An antibody approaching this site on a DUF1018 domain-containing protein from Bacteroidia faced a mixed chemical problem. The largely helical surface placed nonpolar side chains beside charged and polar ones, so covering the former risked stripping water from the latter. Every structure and outcome described here came from computational prediction, and no binding was measured.

Target sequence: MQTLMDRQQKLLLKKFHTLCGKAGIGEENKRAIVGSYGHVSSRDMSARELLDACEKIDISMRPNAVELDKWRKRLIAAIFGWRKALGKPSNMNEVKAIACRAAQAESFNAIPLERLRSLYYAFTKKQKDLEMVGELTAEELNYSAWVN

Starting Fv: VH: DVQLQESGPSLVKPSQTLSLTCSVTGDSVRYNILSWIRKFPGNRLEYMGYVFVDFPSVYNPSLKSRISITRDTSKNQYYLDLNSVTTEDTATYYCANTFYDYWGQGTLVTVSA VL: DIVLTQSPATLSVTPGNSVSLSCRASQSVGNNLHWYQQKSHESPRLLIKAANERESGIPSRFSGSGSGTDFTLSINSVETEDFGMYFCQQAYSFPYTFGGGTKLEIK

Here is the predicted structure of the unmutated complex.
Amino acid sequence: MQTLMDRQQKLLLKKFHTLCGKAGIGEENKRAIVGSYGHVSSRDMSARELLDACEKIDISMRPNAVELDKWRKRLIAAIFGWRKALGKPSNMNEVKAIACRAAQAESFNAIPLERLRSLYYAFTKKQKDLEMVGELTAEELNYSAWVN
Amino acid sequence: DVQLQESGPSLVKPSQTLSLTCSVTGDSVRYNILSWIRKFPGNRLEYMGYVFVDFPSVYNPSLKSRISITRDTSKNQYYLDLNSVTTEDTATYYCANTFYDYWGQGTLVTVSA
Amino acid sequence: DIVLTQSPATLSVTPGNSVSLSCRASQSVGNNLHWYQQKSHESPRLLIKAANERESGIPSRFSGSGSGTDFTLSINSVETEDFGMYFCQQAYSFPYTFGGGTKLEIK
């Protein structure tokens, strides 16, 4: 039991330093993380503490909250605009459900950044195509009124 | 660029809670340490505590029963609460991201009856 | 707590001359020692990090040296805009601590 826990701690310690390197977390910020668990040296962190730190770093390596928020807002707006152009106004729950189905995602907040971007452009194109059709129809109606 | 700005009361009575807000603008940096540092009359600096991303806040032991540092990511704001203040807590309070050398302007808080 | 002792407390210098500011730690901090400048009514500004790494935008007349317990900030050919307070700060072990400062003033 003691030897297995020592092996887990050593493996997670290596993973912790590897993840910090991948995330661009320098030595000073690494010390700040270690300090959050009450230690001076990462060698003193328990396997449980190292696992928690690794999980938090993995989550933080996703696109930052600002960039995710930007593209989530853009996608929401694009779906609202498309639904309005269809004459089918929607609420937030419906818009998020449409996004999840299009992204094949279990939840809206789980949609990856790259997918948010591609869906944004897809829905803005759908709306522009609908508006172009509507403009042509309006021009035809105006022309018909003239002839009468 | 990142800008930090402290806000809160400039005068607090003894035994009350000092509450300050650090508002961060232009911040796109993924890995920000946010620290509270105060400067006493006589130019002594004290590092009060910090928070890094979603890790637990860390407090100077001299303050640990009185201090709380929290974060609201939706508002991009950080908060300092210091309970049971005395006149010895009179200082200029800074929020700072020390790794990237961003400091607020500082706000002077006077604790007096 | 790690105590940082700065000397001298005040350093009077004629612009154009060079100076050295001392910071001594009560125990080793490795290279985890930073130097800040603070002018009147301004926030601190990082000059040197990790004992000898000059920050972007800091003039080359500033340099840092030392490790462990003894650290030096050198200013070669002091300019009038350099006057103010200088603080060392250790970032090795929390609580991080600052030195008492050295005031650099015109002679």
């Amino acid at each position: 039991m003691q030897t297995l826990m020592d092996r887990q701690q050593k493996l997670l310690l290596k993973k912790f330093h590897t993840l910090c390197g991948k995330a661009g977390i320098g030595e000073e910020n690494k010390r700040a993380i270690v300090g959050s668990y009450g230690h001076v040296s990462s060698r003193d962190m328990s396997a449980r503490e190292l696992l928690d730190a690794c999980e938090k770093i993995d989550i933080s390596m996703r696109p930052n909250a600002v960039e995710l928020d930007k593209w989530r807002k853009r996608l929401i707006a694009a779906i609202f605009g498309w639904r309005k152009a269809l004459g089918k106004p929607s609420n937030m729950n419906e818009v998020k459900a449409i996004a999840c189905r299009a992204a094949q995602a279990e939840s809206f907040n789980a949609i990856p950044l790259e997918r948010l971007r591609s869906l944004y452009y897809a829905f803005t194109k759908k709306q522009k195509d609908l508006e172009m059709v509507g403009e042509l129809t309006a021009e035809e109606l105006n022309y018909s009124a003239w002839v009468n | 660029d990142v800008q930090l700005q402290e806000s809160g009361p400039s005068l607090v009575k003894p035994s009350q809670t000092l509450s300050l807000t650090c508002s961060v603008t232009g911040d796109s940096v993924r890995y920000n340490i946010l620290s509270w540092i105060r400067k006493f009359p006589g130019n002594r600096l004290e590092y009060m505590g910090y928070v890094f991303v979603d890790f637990p806040s860390v407090y100077n032991p001299s303050l640990k029963s009185r201090i709380s540092i929290t974060r609201d990511t939706s508002k991009n704001q950080y908060y300092l609460d210091l309970n049971s203040v005395t006149t010895e807590d009179t200082a200029t309070y800074y929020c700072a991201n020390t790794f990237y050398d961003y400091w607020g302007q500082g706000t002077l808080v006077t604790v007096s009856a | 707590d790690i105590v940082l002792t700065q000397s001298p407390a005040t350093l009077s210098v004629t612009p154009g001359n060079s100076v050295s500011l001392s910071c001594r730690a009560s125990q080793s901090v490795g290279n985890n020692l930073h130097w800040y400048q603070q002018k009147s009514h301004e926030s601190p500004r990082l000059l040197i990090k990790a004992a000898n790494e000059r920050e972007s935008g800091i003039p080359s007349r500033f340099s840092g040296s030392g490790s462990g317990t003894d650290f030096t900030l050198s200013i070669n050919s002091v300019e009038t805009e350099d006057f103010g307070m200088y603080f060392c700060q250790q970032a090795y072990s929390f609580p991080y601590t600052f030195g008492g400062g050295t005031k650099l003033e015109i002679k």

Numbering is sequential along each chain. Antibody residues carry the prefix VH or VL, and unprefixed residues belong to the target. Each candidate was made from, and compared with, the best design so far, called the incumbent.

The first candidate, VH Y31Q + VH F55Y + VL Y92E, was, in a word, worse in predicted binding. Originally VH Y31 rested on A23, VH F55 on I33, Y37, A53 and K56, and VL Y92 on R31 and V40. All three positions became more polar, which may have weakened their packing, but no reliable pose emerged to show it.

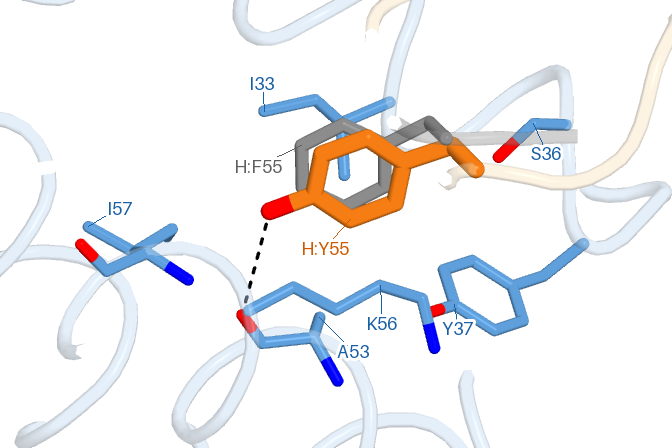
VH F55Y near target I33, Y37, A53 and K56, with the old side chain gray, the new one orange and target residues blue. Throughout, dashed lines are the polar contacts of just the one model drawn; the discussion ignores those that don't recur across predictions.

As for VH F55D + VH V58E + VH F99W, the model had it binding far more loosely, with no dependable placement. Acids replaced the VH F55 ring and VH V58, which had lain against S36, while a larger ring replaced VH F99 beside E28 and N29. Buried charge or crowding could have been responsible.

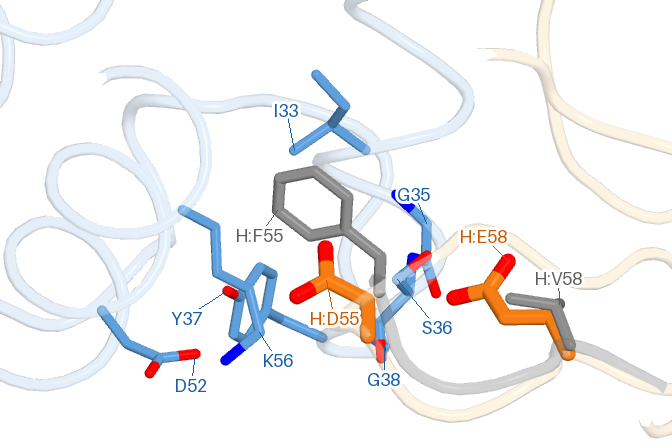
VH F55D + VH V58E, overlaid on the earlier pose, near target I33, S36, Y37 and K56.

With VH F52K, predicted binding strength shrank sharply, and the model could not settle on a complex. This CDR-H2 phenylalanine had packed against N29 and I33. The lone mutation suggested that a flexible, charged lysine was a poor substitute for a flat hydrophobic face there.

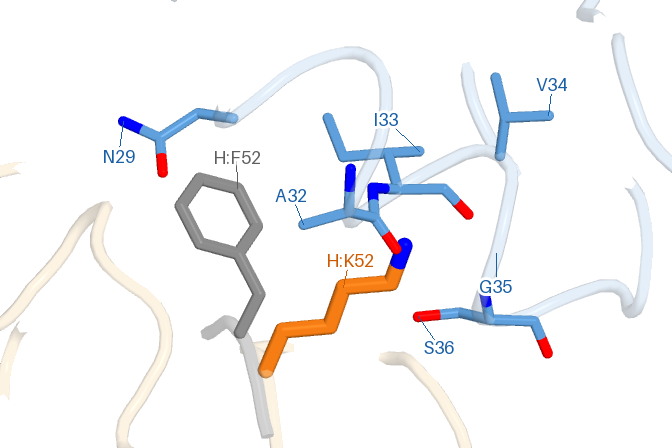
VH F52K, overlaid on the earlier pose, near target N29, A32 and I33.

VH I33A + VH F55K + VH F99P + VL Y92S was predicted to be highly detrimental. It shortened the isoleucine covering A32 and removed three contacting aromatic rings. No trustworthy pose remained, plausibly because so much packing surface had gone.

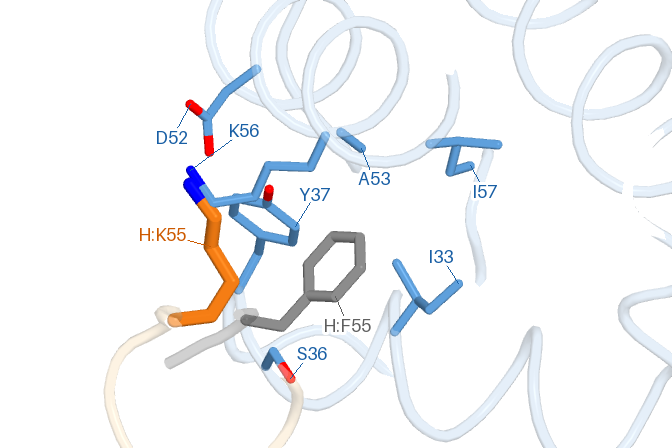
VH F55K, overlaid on the earlier pose, near target I33, Y37, A53 and K56.

The computed verdict on VH R30Y + VH Y50L + VL Y92W was much worse, and its placement was uncertain. VH R30 had hydrogen-bonded to the backbone of S60, M61 and R62, and VH Y50 to that of A32. Tyrosine lacks arginine's array of donors and leucine has no side-chain donor, although the enlarged VL ring might also have contributed.

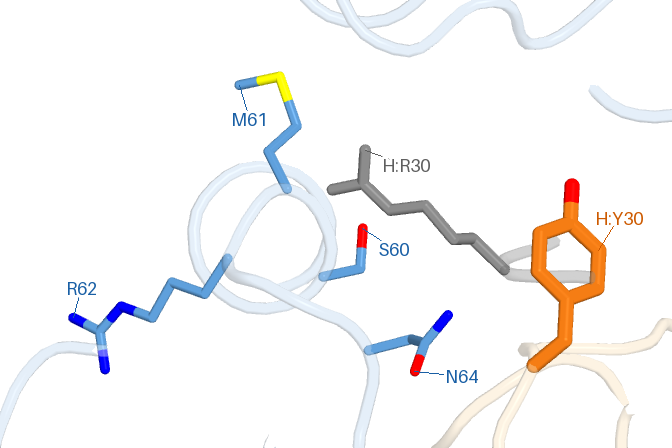
VH R30Y, overlaid on the earlier pose, near target S60, M61 and R62.

VH Y31R + VL N32F + VL N52S + VL A91I was expected to bind more loosely. VH R31 kept the contact with A23 and bonded to its backbone. VL F32 and VL I91 turned glancing contacts into packing against R31 and E28, respectively, while VL position 52 stayed clear of the target. The pose shifted and VH F99 left N29, so added contacts did not guarantee a better fit.

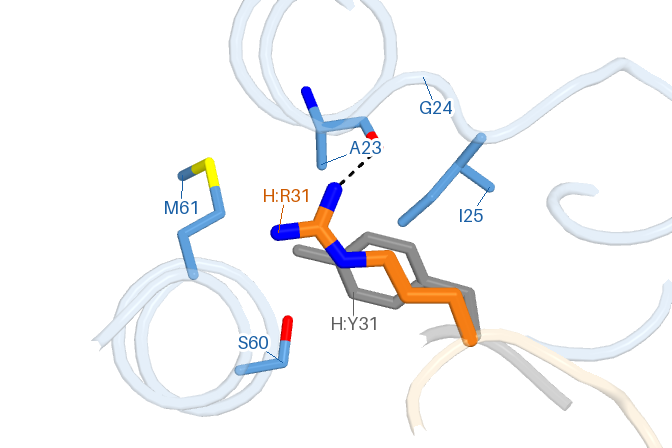
VH Y31R near target A23, G24 and I25.

For VH Y31M + VH V58H + VL Y96V, modelled binding weakened. In a shifted pose, VH M31 lay on I25 instead of A23, and VH H58 gained a bond to the G35 backbone. However, VL V96 lost the tyrosine's faint contact with R31 and A32, and VL H34 lost its hydrogen bond to E28. These losses may have outweighed the gains.

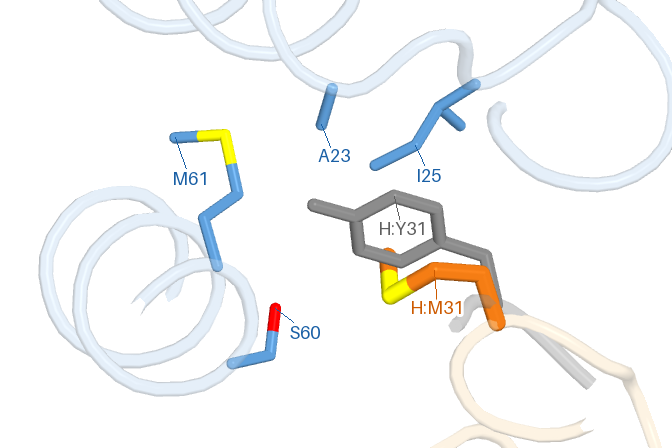
VH Y31M near target A23 and I25.

VH V58N + VL N52S + VL Y92F was predicted to be beneficial and became the incumbent. VH N58 preserved valine's packing on S36 while bonding to the G35 backbone, as a small amide is well equipped to do. VL F92 loosened its hold on R31 and V40, and VL S52 made no lasting contact. As the pose adjusted, VH D54 met K56 and VH P56 met S36 and Y37. No single mutation could be credited.

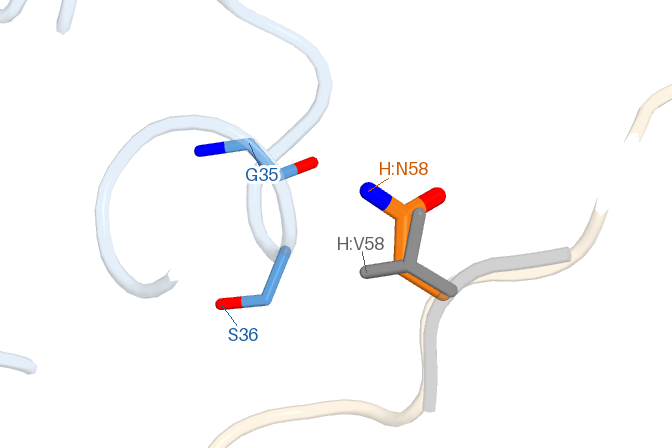
VH V58N beside target G35 and S36.

VH F55N came out better in the prediction and was carried forward. The ring's broad contact with I33, Y37, A53, K56 and I57 gave way to hydrogen bonds with S36 and K56 and packing on S36 and Y37. The Fv shifted, bringing VH F52 onto Y37 and K56 but off N29. Apparently a neutral amide could serve the polar rim while a neighbouring ring took over some packing.

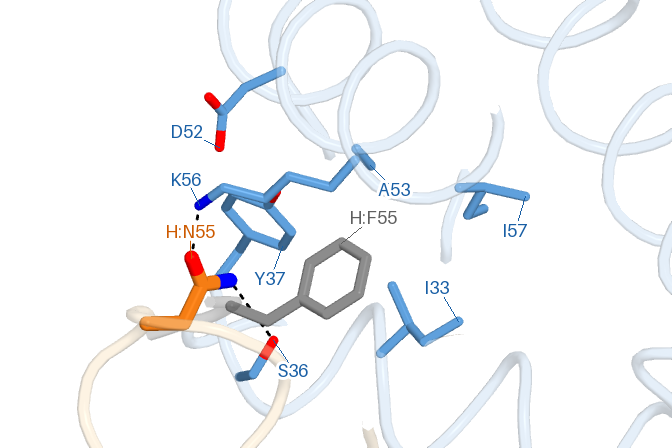
VH F55N among target I33, S36, Y37, K56 and I57.

Looser binding was computed for VH V29Q + VH Y100W + VL N32H + VL Y96I. VH Q29 strengthened a marginal contact by bonding to the M61 backbone, and VL H32 exchanged a hydrogen bond with R31 for one with E28. VH W100 and VL I96 lost their predecessors' slight contacts with E28. Bonds from VH N58 to G35 and from the VL A91 backbone to R31 also vanished, perhaps costing more than was gained.

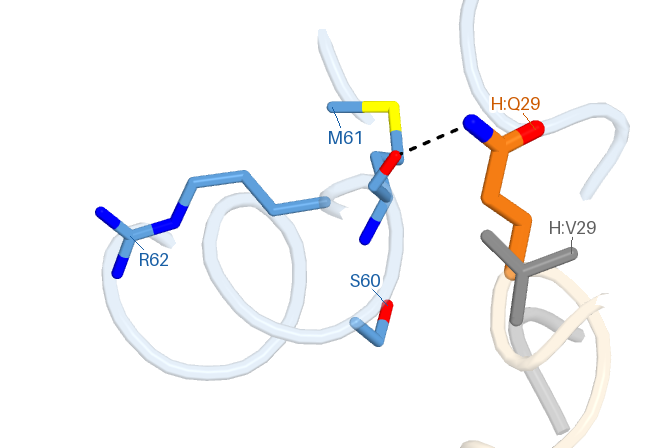
VH V29Q near target S60, M61 and R62.

With VH F52Y + VH D54Y + VH P56A + VH Y100R, expected binding fell steeply, leaving no credible pose. The mutations added a hydroxyl to the ring on I33, Y37 and K56, removed the salt bridge from VH D54 to K56, and replaced residues grazing S36 and E28. Their separate costs could not be resolved.

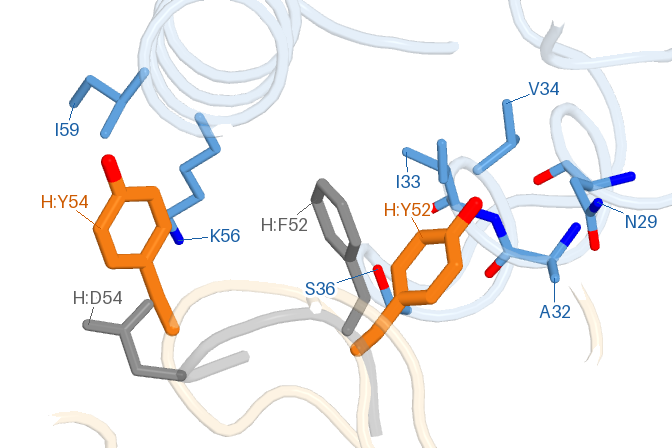
VH F52Y + VH D54Y, overlaid on the earlier pose, near target I33, S36 and K56.

VH Y31L + VH N55D + VL A91I was predicted to harm binding severely, and no pose could be trusted. The ring on I25 became a leucine, and the alanine against E28 grew bulkier. Aspartate might have paired with K56, but it lacked the amide's donor and placed a second acid beside VH D54, both possible liabilities.

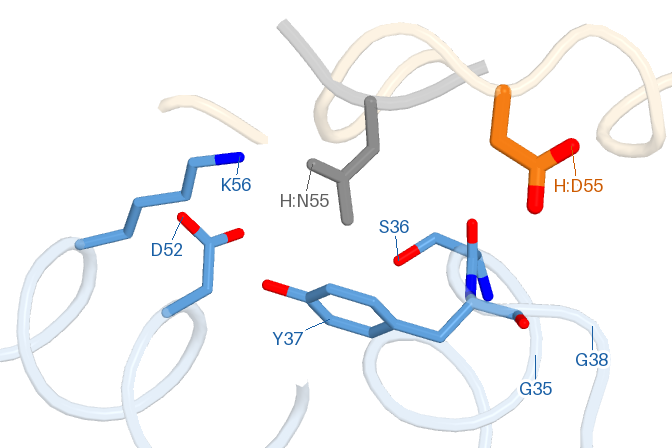
VH N55D, overlaid on the earlier pose, near target S36, Y37 and K56.

The prediction for VH P56T was far worse, with no well-defined complex. The proline had only brushed S36, so contacts did not explain the result. Because proline restricts backbone rotation, it may have held CDR-H2 in shape.

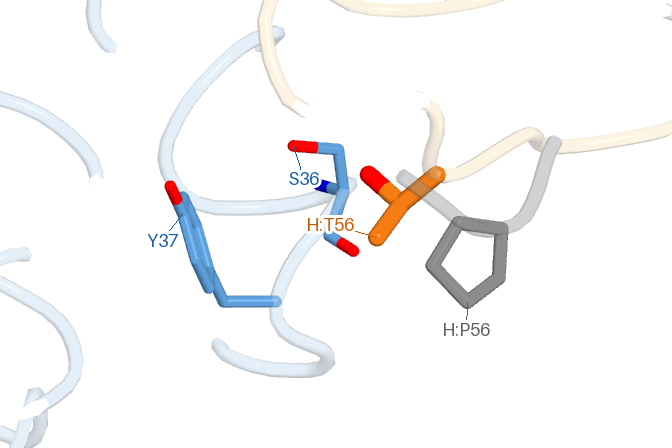
VH P56T, overlaid on the earlier pose, near target S36 and Y37.

VH V53Y + VH N55F + VL F92Y + VL S93A was modelled as binding more tightly and became the incumbent. VH Y53 extended valine's packing on K56 to S60 and bonded to the S60 backbone. The restored VH F55 traded hydrogen bonds for its broad nonpolar patch, VL Y92 packed on V40, and VL A93 grazed it. In the shifted pose, VH R30 and VH Y31 also bonded to S60, though the VH D54 salt bridge was lost. The preferred residue at VH position 55 thus seemed to depend on its neighbours.

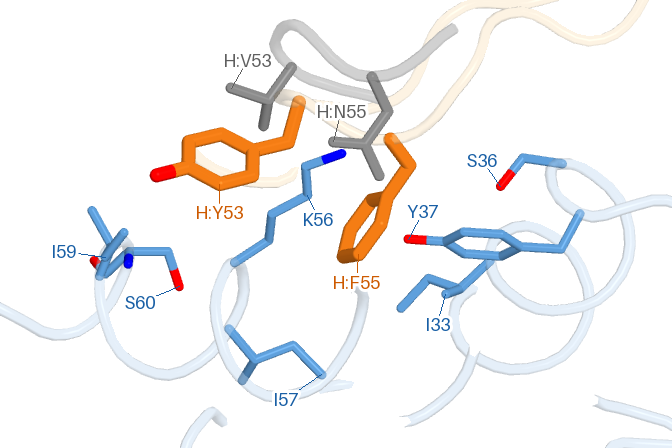
VH N55F + VH V53Y, with the old binder overlaid on the new pose, near target I33, Y37, K56 and S60.

For VH R30H + VH Y53M + VH P56S + VL A93R, predicted binding strength dropped greatly. VH H30 merely packed on S60 and VH M53 moved to I57, so both lost their bonds to the S60 backbone. VH S56 kept only a trace of proline's packing on S36 and Y37. VL R93 packed on V40, evidently too little compensation, and the incumbent stood.

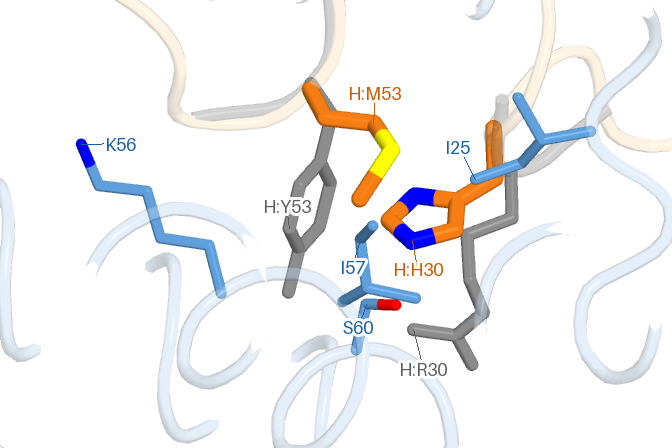
VH Y53M + VH R30H, with the old binder overlaid on the new pose, near target K56, I57 and S60.

The best design therefore carried VH V53Y + VH V58N + VL N52S + VL S93A relative to the start. It was predicted to bind far better, with moderate confidence in its interface.

Its sequence: VH: DVQLQESGPSLVKPSQTLSLTCSVTGDSVRYNILSWIRKFPGNRLEYMGYVFYDFPSNYNPSLKSRISITRDTSKNQYYLDLNSVTTEDTATYYCANTFYDYWGQGTLVTVSA VL: DIVLTQSPATLSVTPGNSVSLSCRASQSVGNNLHWYQQKSHESPRLLIKAASERESGIPSRFSGSGSGTDFTLSINSVETEDFGMYFCQQAYAFPYTFGGGTKLEIK

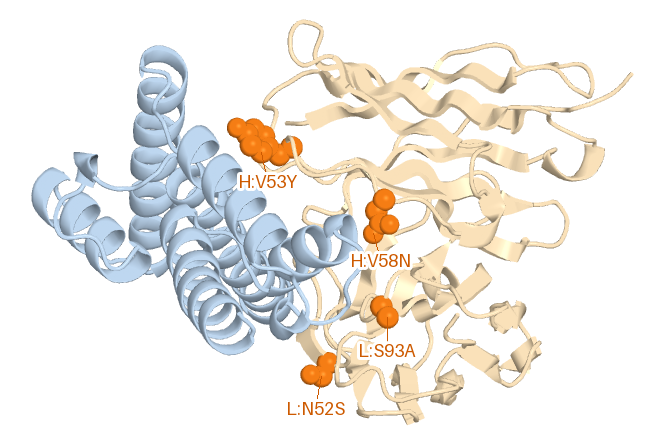
The final complex, with the target pale blue, the binder pale orange and side chains differing from the start as orange spheres.

The predictions favored an interface centred on CDR-H2, with phenylalanine at VH 52 against N29 and I33 and proline at VH 56 beside S36 and Y37. VH 55 accepted either phenylalanine across I33, Y37, A53 and I57 or asparagine bonded to S36 and K56, depending on context. Around this core, the best design offered hydrogen-bonding side chains to the target backbone: VH R30 and VH Y53 at S60, VH Y50 at A32 and S36, and VH N58 at G35. VH Y31, VH F99 and VL Y92 added aromatic packing at the edges, though these peripheral preferences rested on combined mutations. The clearest things to avoid were lysine at VH 52 and loss of the VH 56 proline, followed, less certainly, by charge at VH 55 and removal of the backbone-binding donors.